# Minibinder replacements against a Flavobacterium response regulator

The target is a response regulator from Flavobacterium.

Target sequence: MEILLIDDDQDDVEIFIDALDQVGENFMICSSVDSISALHQLSFSNKLPDVIFLDINMPRMDGYEFIKEVKNIERLKDLDIILISNPPEELVIPKISHYQKVRYLAKPASYDSLKNSLSRLLDQS

Starting binder: QEREEIERFYEEFSKVFDIQDKIRNGEINREEYKELFSKAIDEAKKLAREVGSEEAEVYLKVAEIMKNHPFIYYIRRKQ

All structures and effects here come from a structure prediction model, not measurement, and may not reflect real binding.

## The binder's strand and first helix

The first mutant combines Y74E and R77N. Binder Y74 lies against target I17, I29, C30 and S31, pairing backbones with I29 and hydrogen bonding to S31, while R77 has no consistent partner. The interface after these replacements is plausibly far less stable, and the model cannot place the binder reliably. Glutamate probably suits this largely nonpolar patch poorly. The starting binder remains the parent sequence.

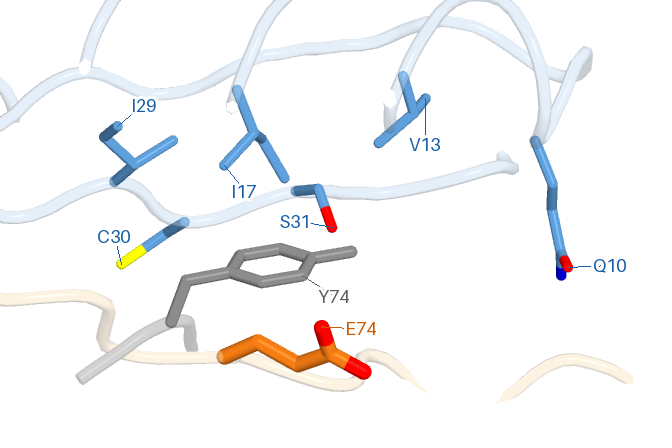
Y74E near target I17, I29 and S31, with the old side chain gray, the new one orange and target residues blue. Each close-up shows one of several predicted models, with close polar atoms joined by dashes; the text goes by what most predictions agree on, which may be fewer bonds.

Next come F17D and F37Y. F17, in the binder's first helix, rests on target Q41, F44 and S45, and F37 grazes Q41. Owing to this pair, the complex is predicted to weaken, so neither is kept. D17 hydrogen bonds to target S45 and N46, and Y37 to Q41, but binder D18, Q20 and D21 lose hydrogen bonds. The new polar contacts seem not to repay these losses and the missing cover on F44.

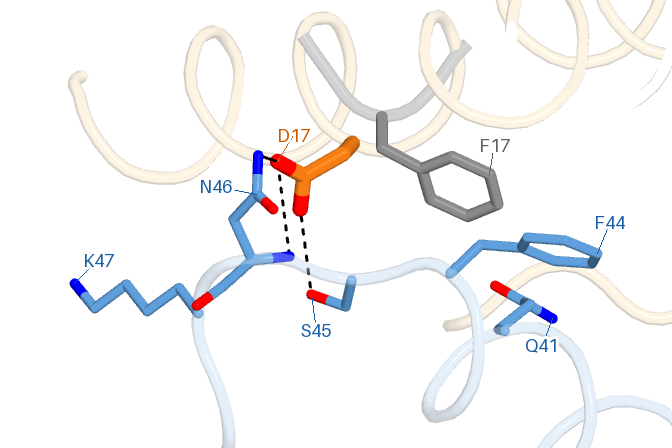
F17D beside target F44, S45 and N46.

Binder D21 hydrogen bonds to target N46, and loop residue P70 only brushes target S31 and Q41. If D21S and P70Q were made, binding would probably be severely compromised. No dependable docking emerges, and both are dropped. Proline restricts the backbone, so it may hold the loop in shape.

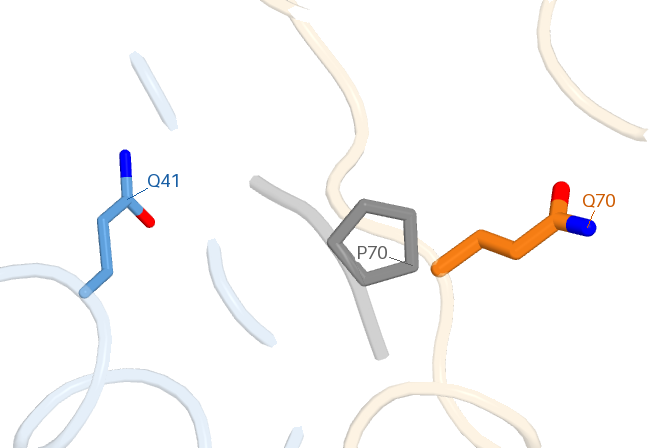
P70Q beside target Q41.

## The third helix and the following loop

V62K changes a third-helix residue touching target H40, and R76K changes a salt bridge partner of target D21. The interface after both is plausibly more stable, and this mutant becomes the parent sequence. K76 keeps the bridge. K62 and binder M66 now also reach target F44, although binder Q20 loses its hydrogen bond to Q41. Lysine's long hydrocarbon stem may help enclose the ring, but neither replacement is tested alone.

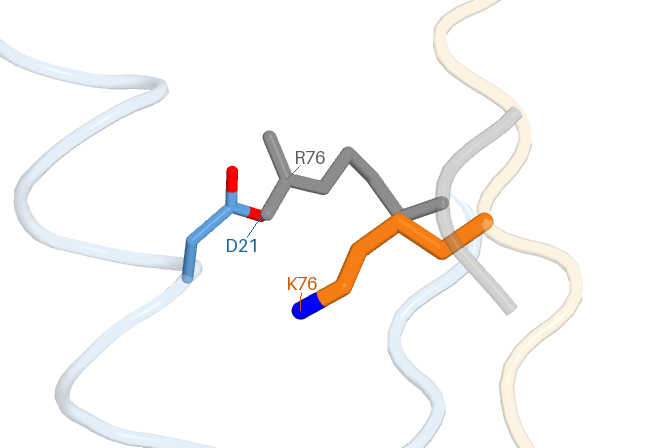
R76K beside target D21.

The next mutant carries F17M and F71I. Binder F17 now touches target F44 and S45, while F71 nestles among L4, S32, A38, Q41 and L42. Owing to these replacements, the complex is expected to weaken sharply, and the parent sequence stays. M17 keeps its neighbors and adds target N46, but I71 touches only C30 and Q41. A shorter, branched side chain probably leaves that pocket underfilled.

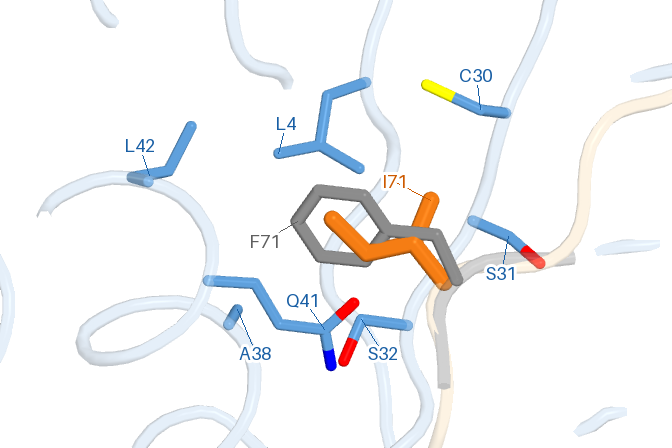
F71I among target L4, C30, A38, Q41 and L42.

Binder F37 grazes target Q41, and K62 lies across H40 and F44. If F37H and K62Q were made, binding would probably suffer badly. The binder's position becomes uncertain, so both are discarded. Glutamine offers less hydrocarbon to the two rings, and histidine could disturb the binder's own packing.

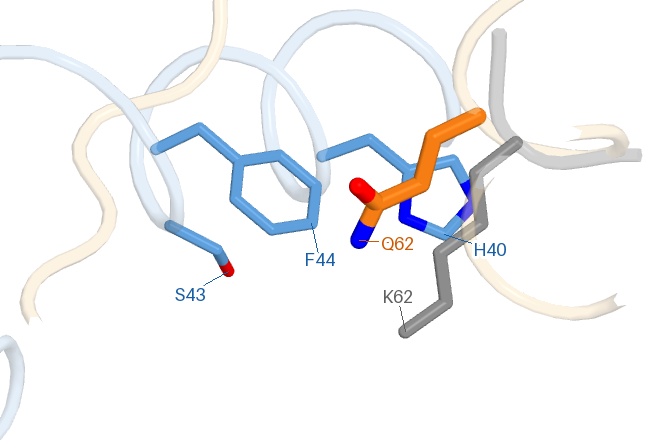
K62Q overlaid on the parent's pose, near target H40 and F44.

D18N alters a hydrogen bond partner of target N46, and I65L alters a residue seated on target I36, S37 and H40. The interface after these mild-looking replacements is plausibly far less stable, with no trustworthy arrangement, and neither is retained. Leucine's different branching might matter, but the contacts do not explain so large a change.

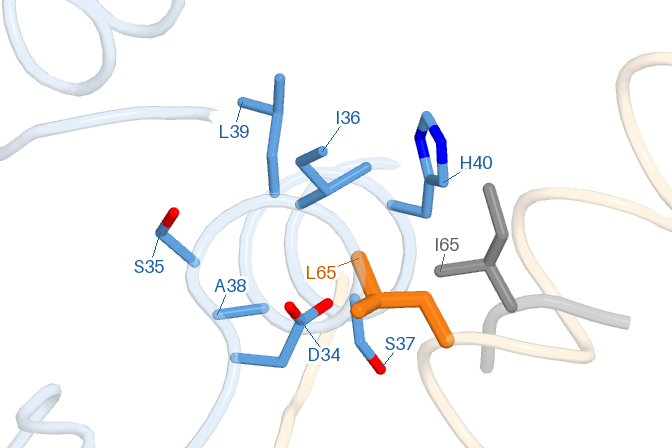
I65L overlaid on the parent's pose, near target I36, S37 and H40.

## The pocket and the strand edge

F71L and Y74F change the binder's pocket residue and the tyrosine that hydrogen bonds to target S31. Owing to the pair, the complex is predicted to weaken greatly, and the parent sequence stands. The model settles on no binding mode. Leucine lacks the flat ring and phenylalanine lacks the hydroxyl, so either loss could be responsible.

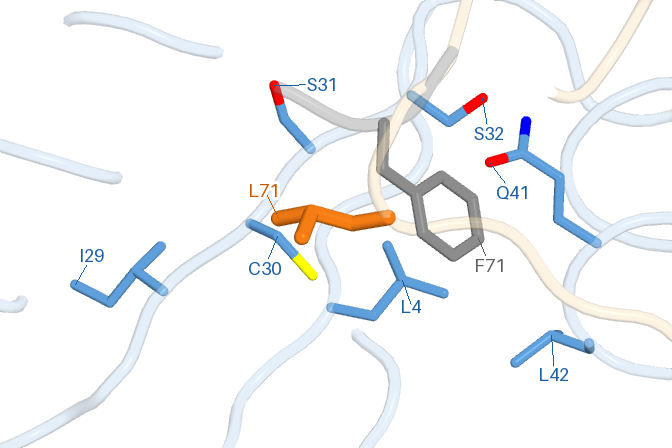
F71L overlaid on the parent's pose, near target L4, Q41 and L42.

D18A removes a side chain that bonds to target N46, and F71E replaces the ring beside target L4, A38 and L42. If both were made, binding would probably be heavily compromised. The docking is unreliable, and neither goes forward. Burying a carboxylate in a mostly hydrophobic pocket is the likelier problem.

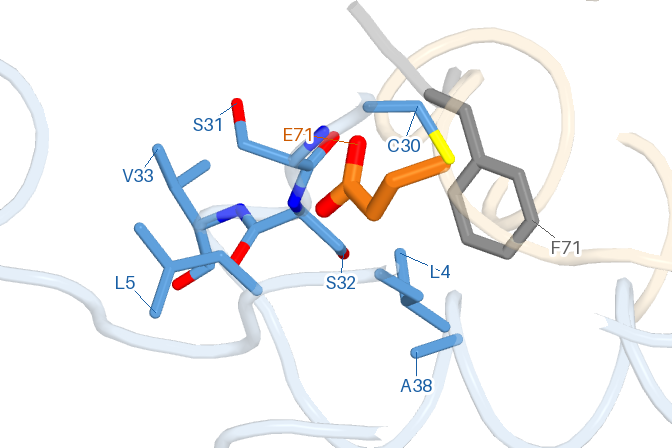
F71E overlaid on the parent's pose, near target L4, S32 and A38.

Past the binder's strand, I75 has no lasting target contact and K78 just grazes target N26. The interface after I75M and K78I is plausibly much less stable, so both are set aside. The model finds no convincing placement, which such sparse contacts cannot explain.

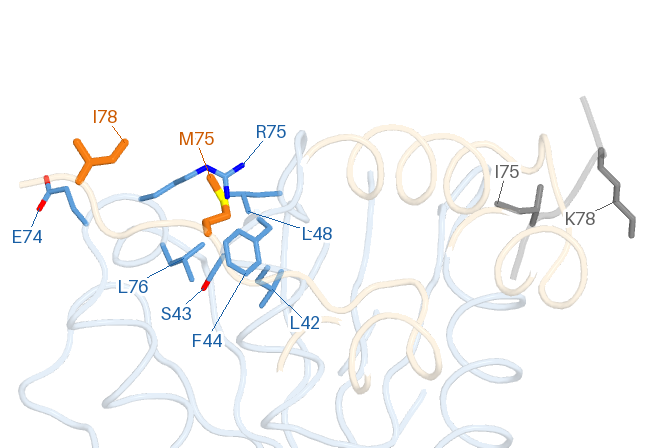
I75M and K78I overlaid on the parent's pose, with target F44, L48 and R75.

## Around target F44 and the neighboring contacts

Binder F13 and Y59 both press on target F44. Owing to F13N and Y59V, the complex is expected to weaken markedly, and the parent sequence is unchanged. N13 hardly reaches the ring, V59 has no steady target contact, and K62 loses touch with F44 too. Smaller side chains apparently dismantle its enclosure.

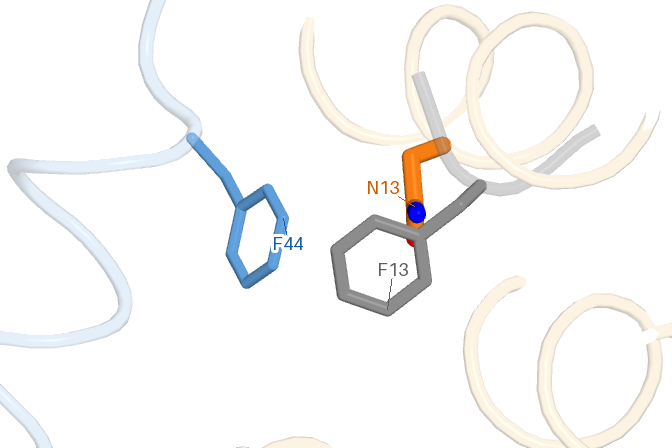
F13N beside target F44.

Binder F13 touches target F44, and strand residue Y73 touches target C30. If F13L and Y73F were made, binding would probably be greatly compromised. No clear docking results, and the mutant is dropped. Y73F leaves its ring intact, so the lost aromatic at 13 is the stronger suspect.

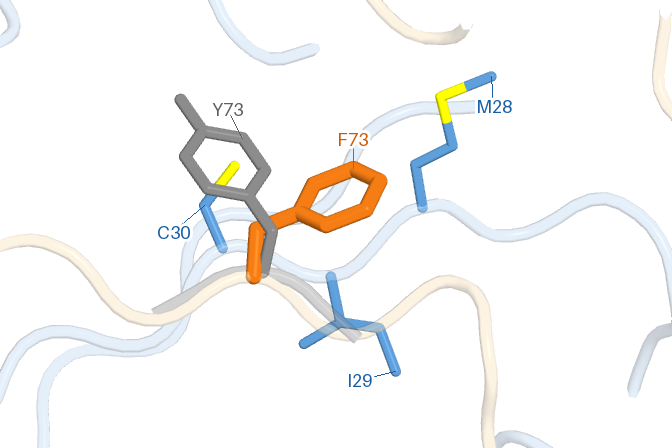
Y73F beside target M28, I29 and C30.

Binder H69 lies on target V33 and D34, with backbone hydrogen bonds to S37 and Q41, and K76 pairs with target D21. The interface after H69M and K76H is plausibly far less stable, lacking a reliable geometry, and neither is adopted. Histidine is shorter than lysine and mostly neutral, while methionine may fit the loop less well.

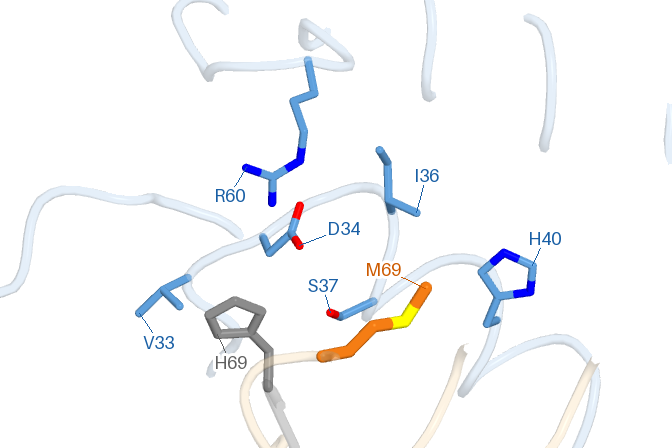
H69M near target V33, D34 and S37.

F17I and D18F change adjacent binder residues, one touching target F44 and S45, the other bonding to N46. Owing to them, the complex is predicted to weaken drastically, and the parent sequence remains. The binder cannot be placed with confidence. A branched residue next to a bulky ring may crowd this partly polar edge.

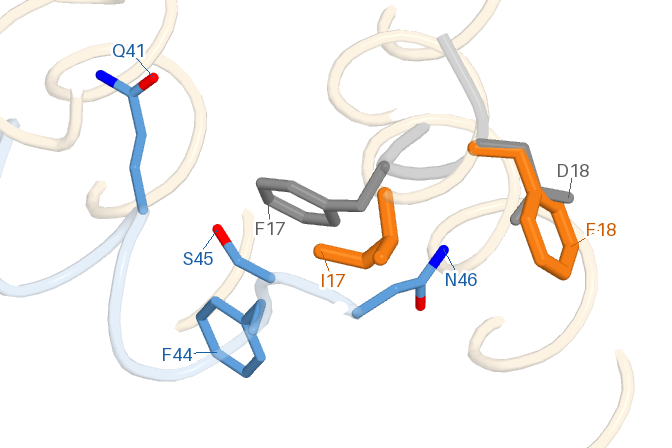
F17I and D18F overlaid on the parent's pose, near target F44, S45 and N46.

Now F17M, facing target F44 and S45, is paired with Y73F, facing C30. If both were made, binding would probably be improved, and this mutant becomes the parent sequence. M17 also reaches target Q41, and F73 stays on C30. Binder Y10 joins the group around F44, and S14 hydrogen bonds to the F44 backbone and to N46, while D18, Q20 and D21 lose bonds to S45 or N46. Flexible methionine may let the helix settle differently. The result also points to F71I and F13L as the liabilities in the earlier pairings.

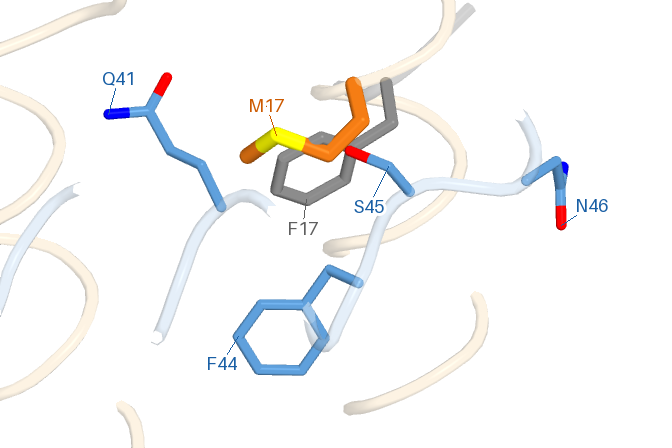
F17M among target Q41, F44, S45 and N46.

## The backbone pairing at target S31

Binder F13 rests on target F44, and I72 pairs backbones with target S31. The interface after F13I and I72T is plausibly much less stable, so neither is kept. Both contacts survive, but binder Y10 leaves F44 and S14 loses its hydrogen bonds. Isoleucine may support that helix position less well than a ring does.

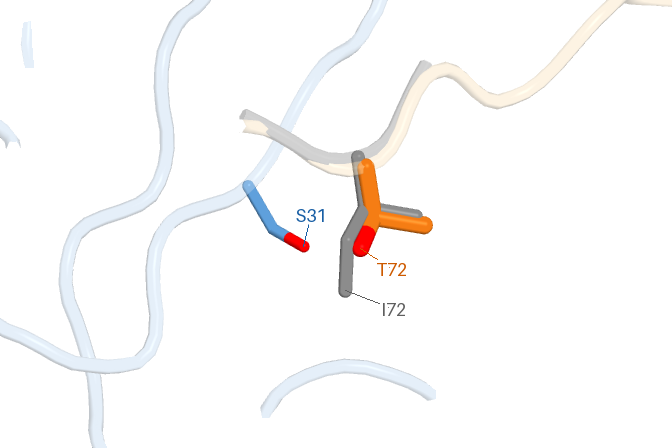
I72T beside target S31.

I72T, at the same S31 pairing, is next combined with E64K, where the glutamate has no regular target partner. Owing to these, the complex is expected to weaken severely, and the parent sequence holds. Its docking is unresolved. Threonine may weaken packing within the binder, though the charge reversal could also contribute.

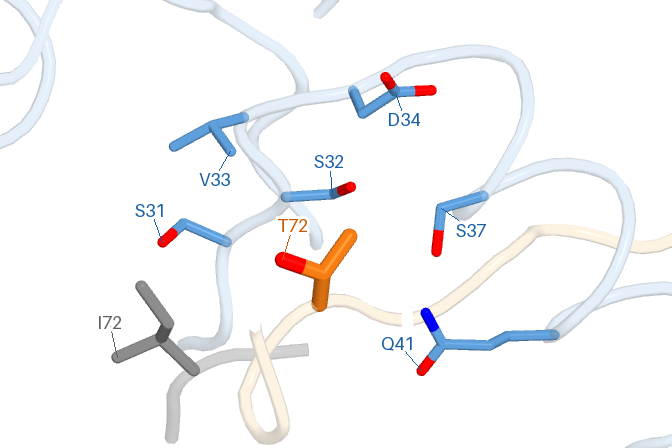
I72T overlaid on the parent's pose, near target S31, S32 and V33.

Binder I65 sits on target I36, S37 and H40, and I72 pairs with S31. If I65T and I72T were made, binding would probably be badly compromised, so both are dropped. The binder shifts, T65 loses steady contact and T72 merely skims target I29. Every mutant containing I72T fares poorly, suggesting a need for hydrophobic bulk there, though it is never tested alone.

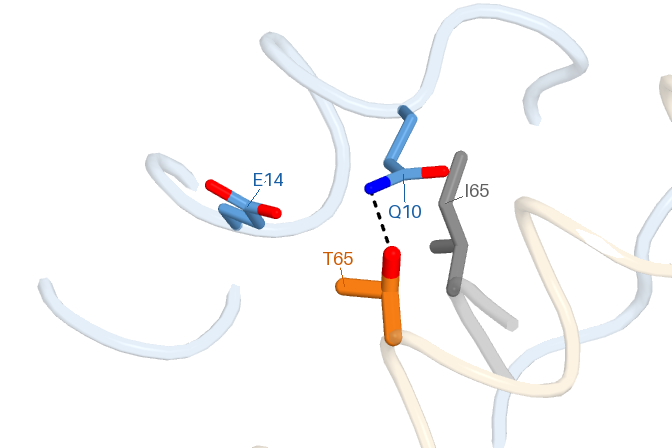
I65T with the old binder overlaid on the new pose, near target Q10 and E14.

## What this target wants

The best design carries F17M, V62K, Y73F and R76K. It is predicted to bind far better than the start, with a confidently modelled interface.

Final binder: QEREEIERFYEEFSKVMDIQDKIRNGEINREEYKELFSKAIDEAKKLAREVGSEEAEVYLKKAEIMKNHPFIFYIKRKQ

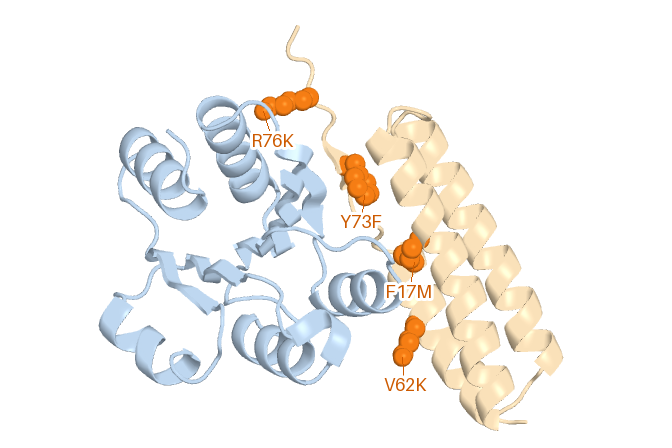
The final complex, with the target pale blue, the binder pale orange and changed side chains as orange spheres.

The predictions favor enclosing target F44 with aromatics at binder positions 10, 13 and 59 and long side chains such as M17, K62 and M66. Binder S14 and Q20 add hydrogen bonds at the rim, and R24 forms a salt bridge with target E2.

They also favor F71 in the pocket by target L4, A38 and L42, isoleucine at 65 and 72, and histidine at 69. The binder's strand should pair with target I29 and S31, placing a ring at 73 against C30 and tyrosine at 74. Lysine suits 76, where it ends up touching target D21 and bonding to the G24 and E25 backbone.

Avoid charge at 17, 71 and 74, smaller side chains at 13, 59 and 71, and threonine at 65 or 72. Since every mutant pairs two replacements, these single-position preferences remain inferences.